Client: How does a small helical binder grip a site that mixes exposed greasy side chains, charges of both signs and a loop with glycines in it? The target is a YCII-related domain-containing protein.

Target sequence: MKYLVLIFGDTDTTWTGSGEDVATIRALTELKHELAASGELVSSEGLDFPSAGKVVQIRDGVRVVTDGPFGEAKEQIAGFFMIDTSDERAQEIAGQVSAVVGDRVELRETLLSAP

Starting minibinder: SYGDDGKPLTPEERRRDARLEAEFERLFAEQRRVFAALVANAPNLDPADVERFMQLFFAIGEIANRIADVKLRQRLKRALVELLEAFQDLLVAN

The two are predicted to dock like this:
Amino acid sequence: MKYLVLIFGDTDTTWTGSGEDVATIRALTELKHELAASGELVSSEGLDFPSAGKVVQIRDGVRVVTDGPFGEAKEQIAGFFMIDTSDERAQEIAGQVSAVVGDRVELRETLLSAP
Amino acid sequence: SYGDDGKPLTPEERRRDARLEAEFERLFAEQRRVFAALVANAPNLDPADVERFMQLFFAIGEIANRIADVKLRQRLKRALVELLEAFQDLLVAN
Repeated sequence: MKYLVLIFGDTDTTWTGSGEDVATIRALTELKHELAASGELVSSEGLDFPSAGKVVQIRDGVRVVTDGPFGEAKEQIAGFFMIDTSDERAQEIAGQVSAVVGDRVELRETLLSAP
Repeated sequence: SYGDDGKPLTPEERRRDARLEAEFERLFAEQRRVFAALVANAPNLDPADVERFMQLFFAIGEIANRIADVKLRQRLKRALVELLEAFQDLLVAN
């Protein structure tokens, strides 16, 4: 089954390149390598800051683009892993991510494998 | 030169982009020098250079995100991401 491992960070977080930030990037890169080697990795990305995002809507047939993030949430998606594995293994991987990032991690199974 | 709305950039927007691009190129050149120093000293990666690389990555990314010309912004961000990928490979290998 395919799972999305969502990594959340505070909306107002500013990355500074601290040793802690570097340690997190190193550990996530190592996990990415391990999951690719096991055949479990579908994809993984770190996202730009929420302030660089765009909200896109259609209003009366017209594309309307405004600055992100969507809504007023205090936490925003910062990155993800897409994995293809068992439910038990997906929970194990999500735990490994949580231990590395110290942030809230949400595991969500895909419902539709649409194009 | 076109913005996110598909319209030509104003003269003011083009001037601002020129300043941002110059700042991007200056910091990106420094980031490449830091990366070259990391490579030359491998497998003994200097923690100060590792941190400096990531500090530059985020600072340069912020500059690129302020560029109004869509094609210019995308080109500069692609170059930045390519260097980050090389850096990630260096970290994992060492």

Consultant: It has to cover the nonpolar patches while leaving polar groups a partner or access to water. All structures and binding outcomes here are predictions from modelling, not measurements. Each round is compared with the parent, the best design so far, and edits are always to the binder.

Client: Glu51, on helix 2, lies against the target's Ser18 and Gly19 and hydrogen-bonds to the Gly19 backbone. What does Glu51→Ile do?

Consultant: Computed binding goes down, so the parent stays. The variant cannot be placed reliably on the target, which leaves loss of the hydrogen bond as only a possible cause.

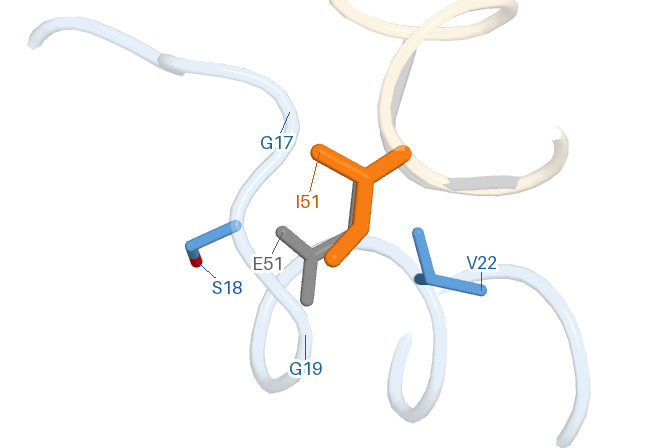
Glu51→Ile beside target Gly17, Ser18, Gly19 and Val22, with the old side chain gray, the new one orange and target residues blue. Throughout, dashed lines are the polar contacts of just the one model drawn; a bond that most other predictions lack is treated as absent in the text.

Client: And Gln55→Glu, where the glutamine rests on the target's Gly17?

Consultant: Computed binding holds steady, and the edit is dropped. The glutamate only grazes target Thr16 and Gly17, which offer no opposite charge.

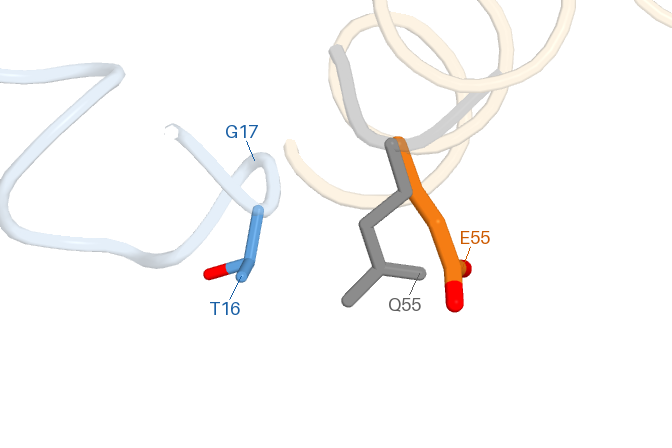
Gln55→Glu with target Thr16 and Gly17.

Client: Val50, also on helix 2, touches the target's Val22. What about Val50→Glu?

Consultant: Computed binding goes up sharply, making this the parent. Glu50 still touches Val22 and adds a salt bridge to target Arg26. Its carbon stem probably stands in for valine while its tip pairs with the positive charge.

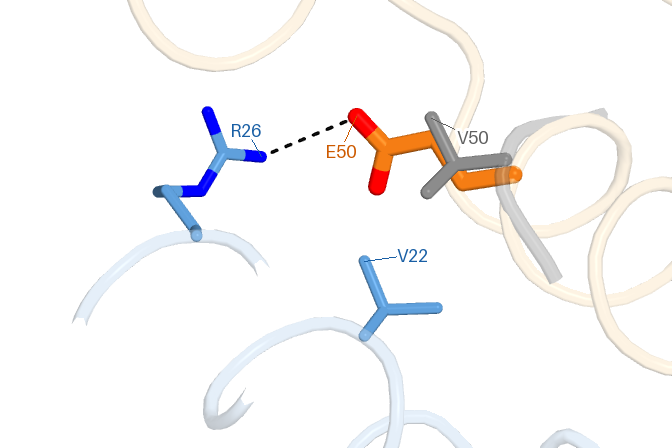
Val50→Glu with target Val22 and Arg26.

Client: Phe58 sits against the target's Trp15, Gly17 and Phe49. How does Phe58→Tyr fare?

Consultant: Computed binding goes down, and phenylalanine stays. The binder docks differently, with Tyr58 against target Gly19 and Val22. The added hydroxyl may be hard to accommodate among the original aromatic neighbours.

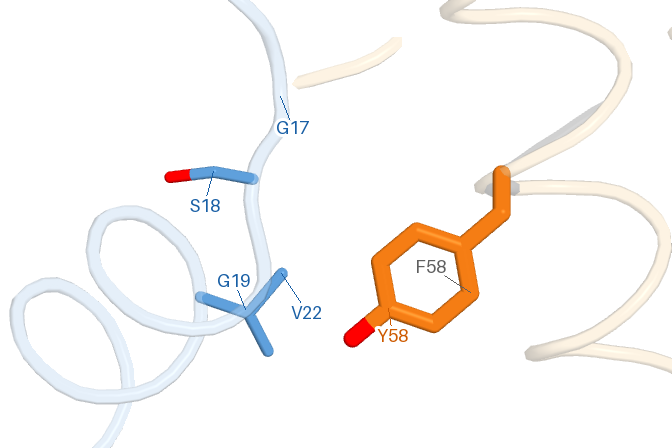
Phe58→Tyr, with the old binder overlaid on the new pose, near target Gly17, Ser18, Gly19 and Val22.

Client: Leu84, on helix 3, has no lasting contact with the target. What comes of Leu84→Phe?

Consultant: Computed binding goes up, and the edit is carried forward. The ring meets target Ile25, apparently covering nonpolar surface beyond leucine's reach.

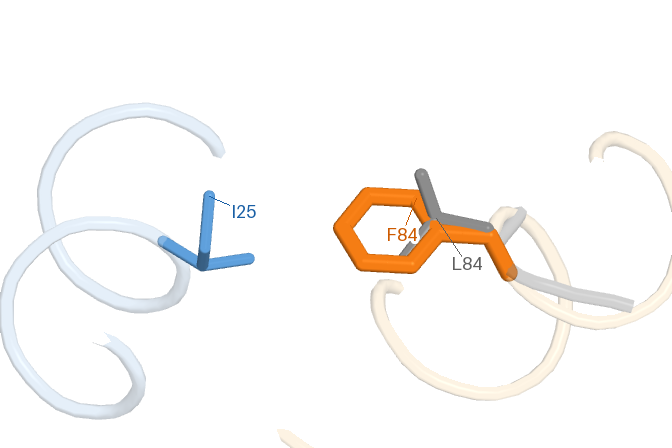
Leu84→Phe with target Ile25.

Client: Take Phe84→His with Gln88→Ile. Phe84 touches the target's Ile25, and Gln88 hydrogen-bonds to its Thr29.

Consultant: Computed binding goes down steeply, so neither is kept. His84 makes no stable contact, and Ile88 touches Thr29 without the hydrogen bond. Binder Glu62 gains contact with target Phe49, while binder Val92 loses target Glu30. Both edits plausibly mismatch their partners' polarity, but their effects cannot be separated.

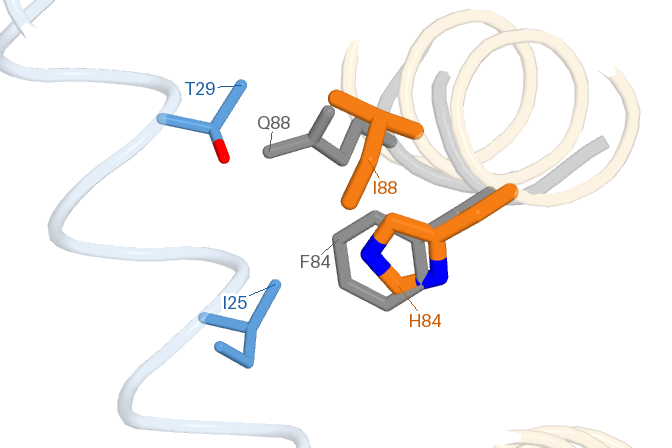
Phe84→His and Gln88→Ile with target Ile25 and Thr29.

Client: What about Lys7→Gly with Glu51→Ile? Lys7 is in a loop with no regular target partner, and Glu51 lies against target Ser18 and Gly19.

Consultant: Computed binding is about level, and the parent stands. Gly7 has no partner either, and Ile51 touches Gly19. This parent's Glu51 lacks the backbone hydrogen bond, so it may have less to lose than before, though Gly7 could also mask a cost.

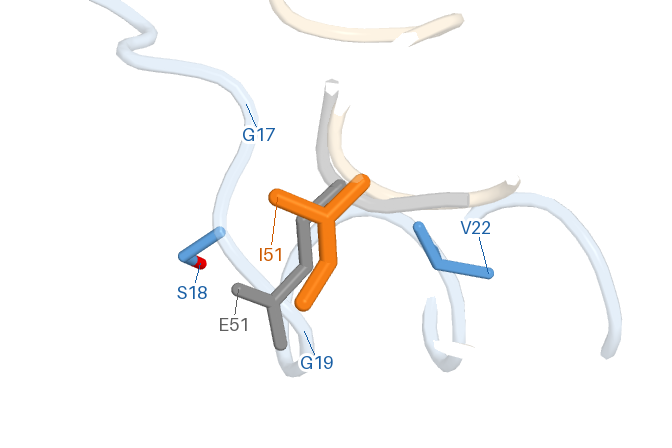
Glu51→Ile with target Gly17, Ser18, Gly19 and Val22.

Client: And Glu51→Thr alone, starting from those same two contacts?

Consultant: Computed binding hardly moves, so glutamate remains. Thr51 touches only target Ser18, suggesting that this parent does not depend on a charge there.

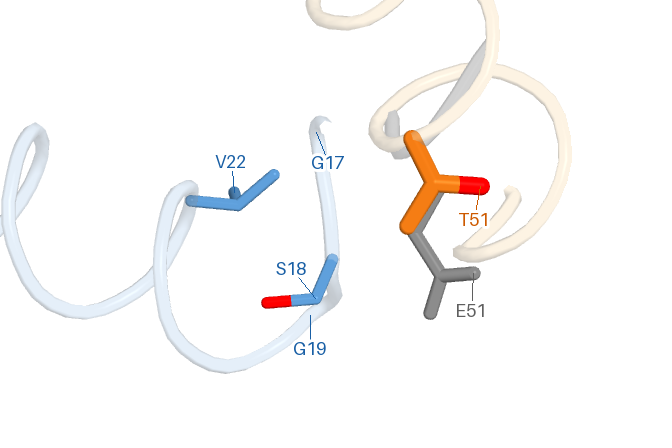
Glu51→Thr with target Gly17, Ser18, Gly19 and Val22.

Client: Leu91, on helix 3, leans on the target's Val22 and Arg26. What does Leu91→Asp do?

Consultant: Computed binding goes down a long way, and leucine is retained. Asp91 forms a salt bridge with Arg26, and binder Glu51 regains its hydrogen bond to target Gly19, but binder positions 91 and 50 both lose Val22. The new polar links apparently cannot repay the lost nonpolar contact.

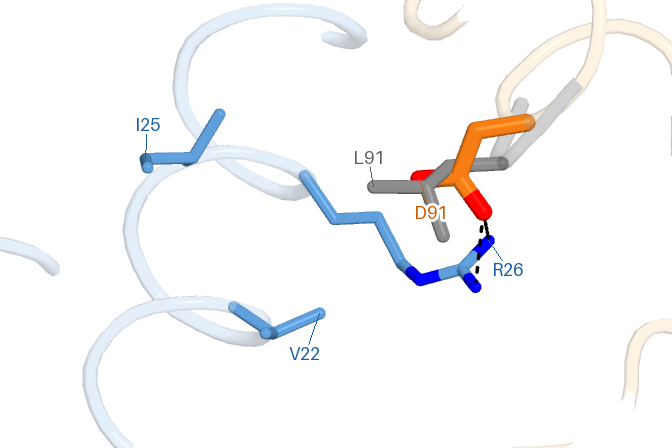
Leu91→Asp with target Val22, Ile25 and Arg26.

Client: Suppose Leu45→Pro comes with Glu51→Asp. Leu45, in a loop, just brushes target Arg26, and Glu51 touches target Ser18 and Gly19.

Consultant: There is no real change in computed binding, and neither is adopted. Pro45 has no persistent contact. Asp51 touches Ser18 and hydrogen-bonds to the Gly19 backbone, while binder Phe58 loses target Gly17. Small gains and losses may cancel.

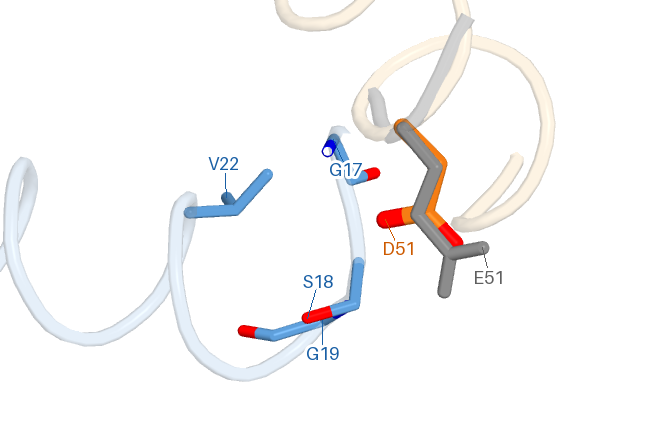
Glu51→Asp with target Gly17, Ser18, Gly19 and Val22.

Client: How about Phe84→Tyr, at the ring that meets the target's Ile25?

Consultant: Computed binding goes down, so Phe84 stays. Tyrosine still meets Ile25, so the contacts do not explain the drop. Partly burying a hydroxyl is one possible cost.

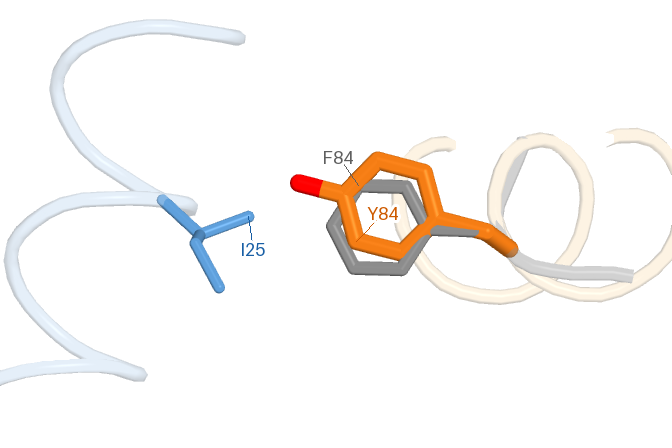
Phe84→Tyr with target Ile25.

Client: On helix 2, Met54 touches the target's Gly17, Val22 and Ile25, while Glu62 has no settled partner. What happens with Met54→Ala and Glu62→Lys together?

Consultant: Computed binding goes up, and both enter the parent. Ala54 keeps only Gly17, while Lys62 hydrogen-bonds to the backbone of target Asp12 and lies along target Phe49. Lysine's amine and long carbon chain seem suited to those jobs, but this round cannot divide the credit.

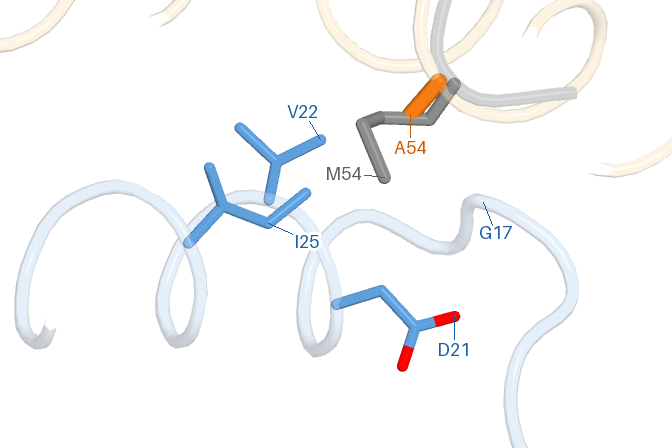
Met54→Ala with target Gly17, Asp21, Val22 and Ile25.

Client: Glu50 touches the target's Val22 and pairs with its Arg26. What does the reversal Glu50→Val do in this parent?

Consultant: Computed binding goes down, and Glu50 is kept. Valine holds Val22 but cannot form the salt bridge, which supports a role for that charge pair. Elsewhere, binder Phe58 gains target Ile25, and binder Lys62 loses its bond to target Asp12.

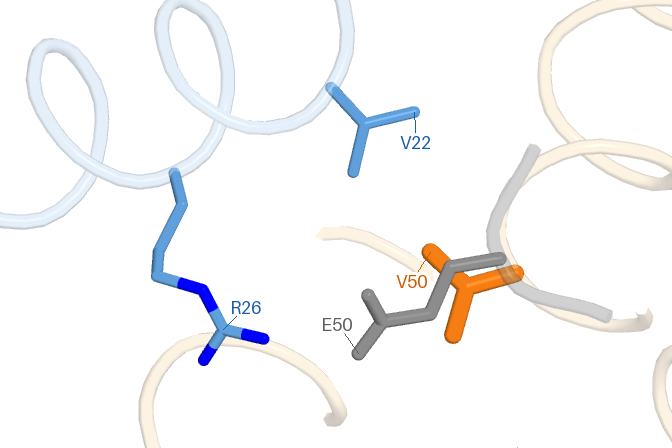
Glu50→Val with target Val22 and Arg26.

Client: And Glu51→Leu, with the glutamate still against target Ser18 and Gly19?

Consultant: Computed binding goes down heavily, leaving the parent in place. Leu51 keeps only Ser18. The binder's Glu50 and Leu91 both lose target Val22, and its Lys62 loses the bond to target Asp12. Since an earlier parent tolerates several replacements here, the cause may be a wider shift in fit, particular to this side chain or this parent.

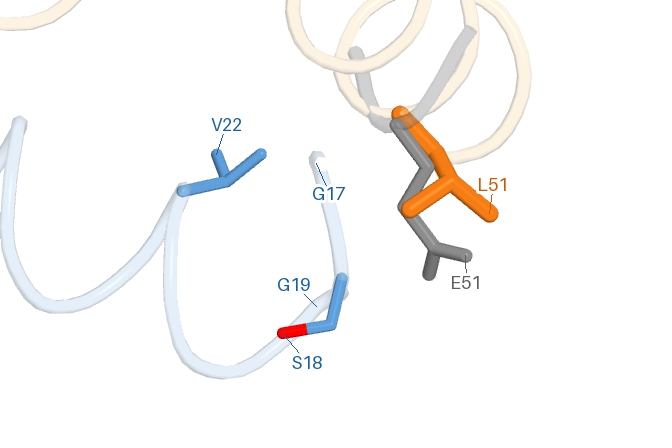
Glu51→Leu with target Gly17, Ser18, Gly19 and Val22.

Client: Gln55 rests on the target's Gly17. What about Gln55→Arg?

Consultant: Computed binding is essentially unchanged, so glutamine stays. Arg55 keeps Gly17, while binder Glu51 loses target Gly19. With either charge tolerated, position 55 seems undemanding.

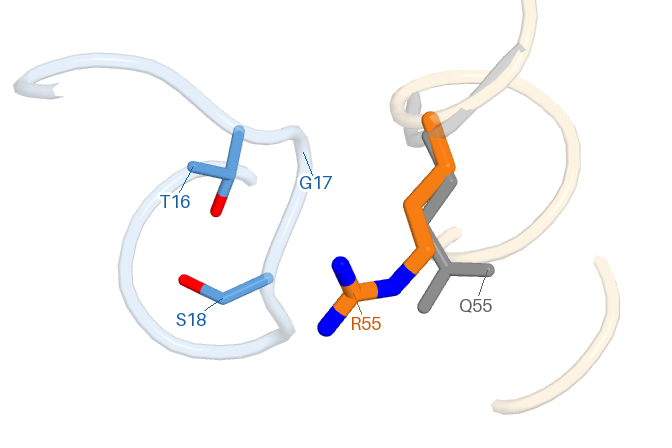
Gln55→Arg with target Thr16, Gly17 and Ser18.

Client: Lys62 bonds to the target's Asp12 backbone and touches its Phe49. How does Lys62→Asn fare?

Consultant: Computed binding goes down, and lysine remains. Asparagine loses the bond and only skims Phe49, probably because it is too short. Lys62 therefore appears to contribute, although the effect of Ala54 alone is still unknown.

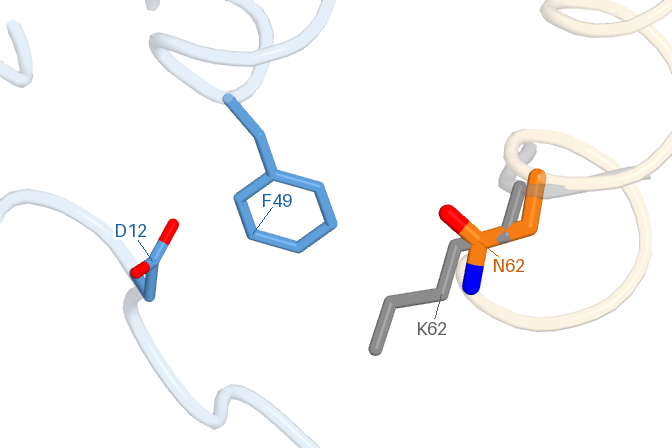
Lys62→Asn with target Asp12 and Phe49.

Client: What of Asp4→Pro with Glu51→Lys? Asp4, in a loop, forms a salt bridge with target Lys54, and Glu51 touches target Ser18 and Gly19.

Consultant: Computed binding goes down, and the pair is set aside. Pro4 has no stable contact, while Lys51 keeps both neighbours. The missing salt bridge is a plausible cause, but the charge reversal at 51 could matter too.

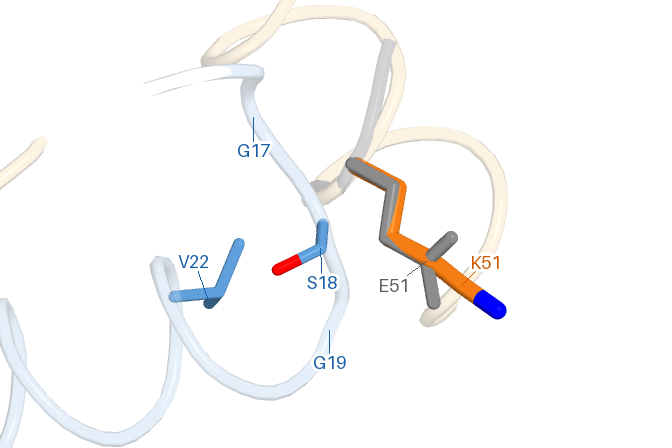
Glu51→Lys with target Gly17, Ser18, Gly19 and Val22.

Client: Which design ranks highest overall?

Consultant: The one carrying Val50→Glu, Met54→Ala, Glu62→Lys and Leu84→Phe. Its computed binding is far above the start's, and its interface is predicted with confidence.

Its sequence: SYGDDGKPLTPEERRRDARLEAEFERLFAEQRRVFAALVANAPNLDPADEERFAQLFFAIGKIANRIADVKLRQRLKRALVELFEAFQDLLVAN

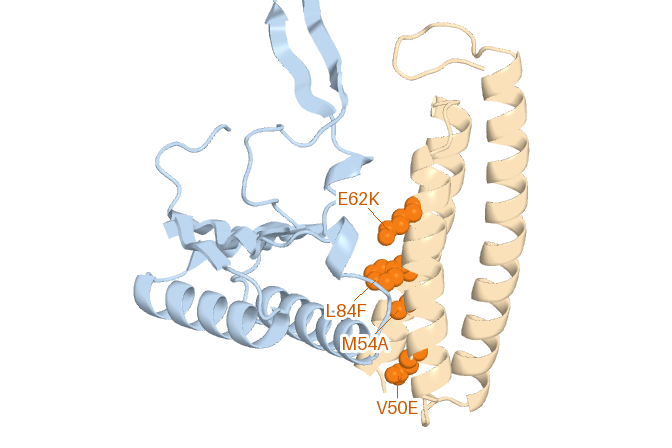
The whole final complex, with the target pale blue, the binder pale orange and side chains that differ from the start as orange spheres.

Client: So what does this target want from a binder?

Consultant: The predictions favor nonpolar contacts bordered by well-placed polar ones. On the binder, that means Phe58 against the target's Trp15 and Phe49, Phe84 against its Ile25, and Leu91 over its Val22 and Arg26. They also favor glutamate at binder position 50 to pair with Arg26, and a long lysine at 62 to reach the target's Asp12 backbone and Phe49.

The best model also links binder Asp4 to target Lys54, binder Asn65 and Lys77 to target Asp48, and binder Gln88 and Val92 to target Thr29, though no round tests these singly. Binder position 55 accepts either charge, and alanine suffices at 54 alongside Lys62. Tolerance at 51 varies with the side chain and parent, so glutamate is the safer choice.

The predictions argue against tyrosine at 58 or 84, valine at 50, leucine at 51, asparagine at 62, and trading the nonpolar contact of Leu91 for an aspartate's salt bridge.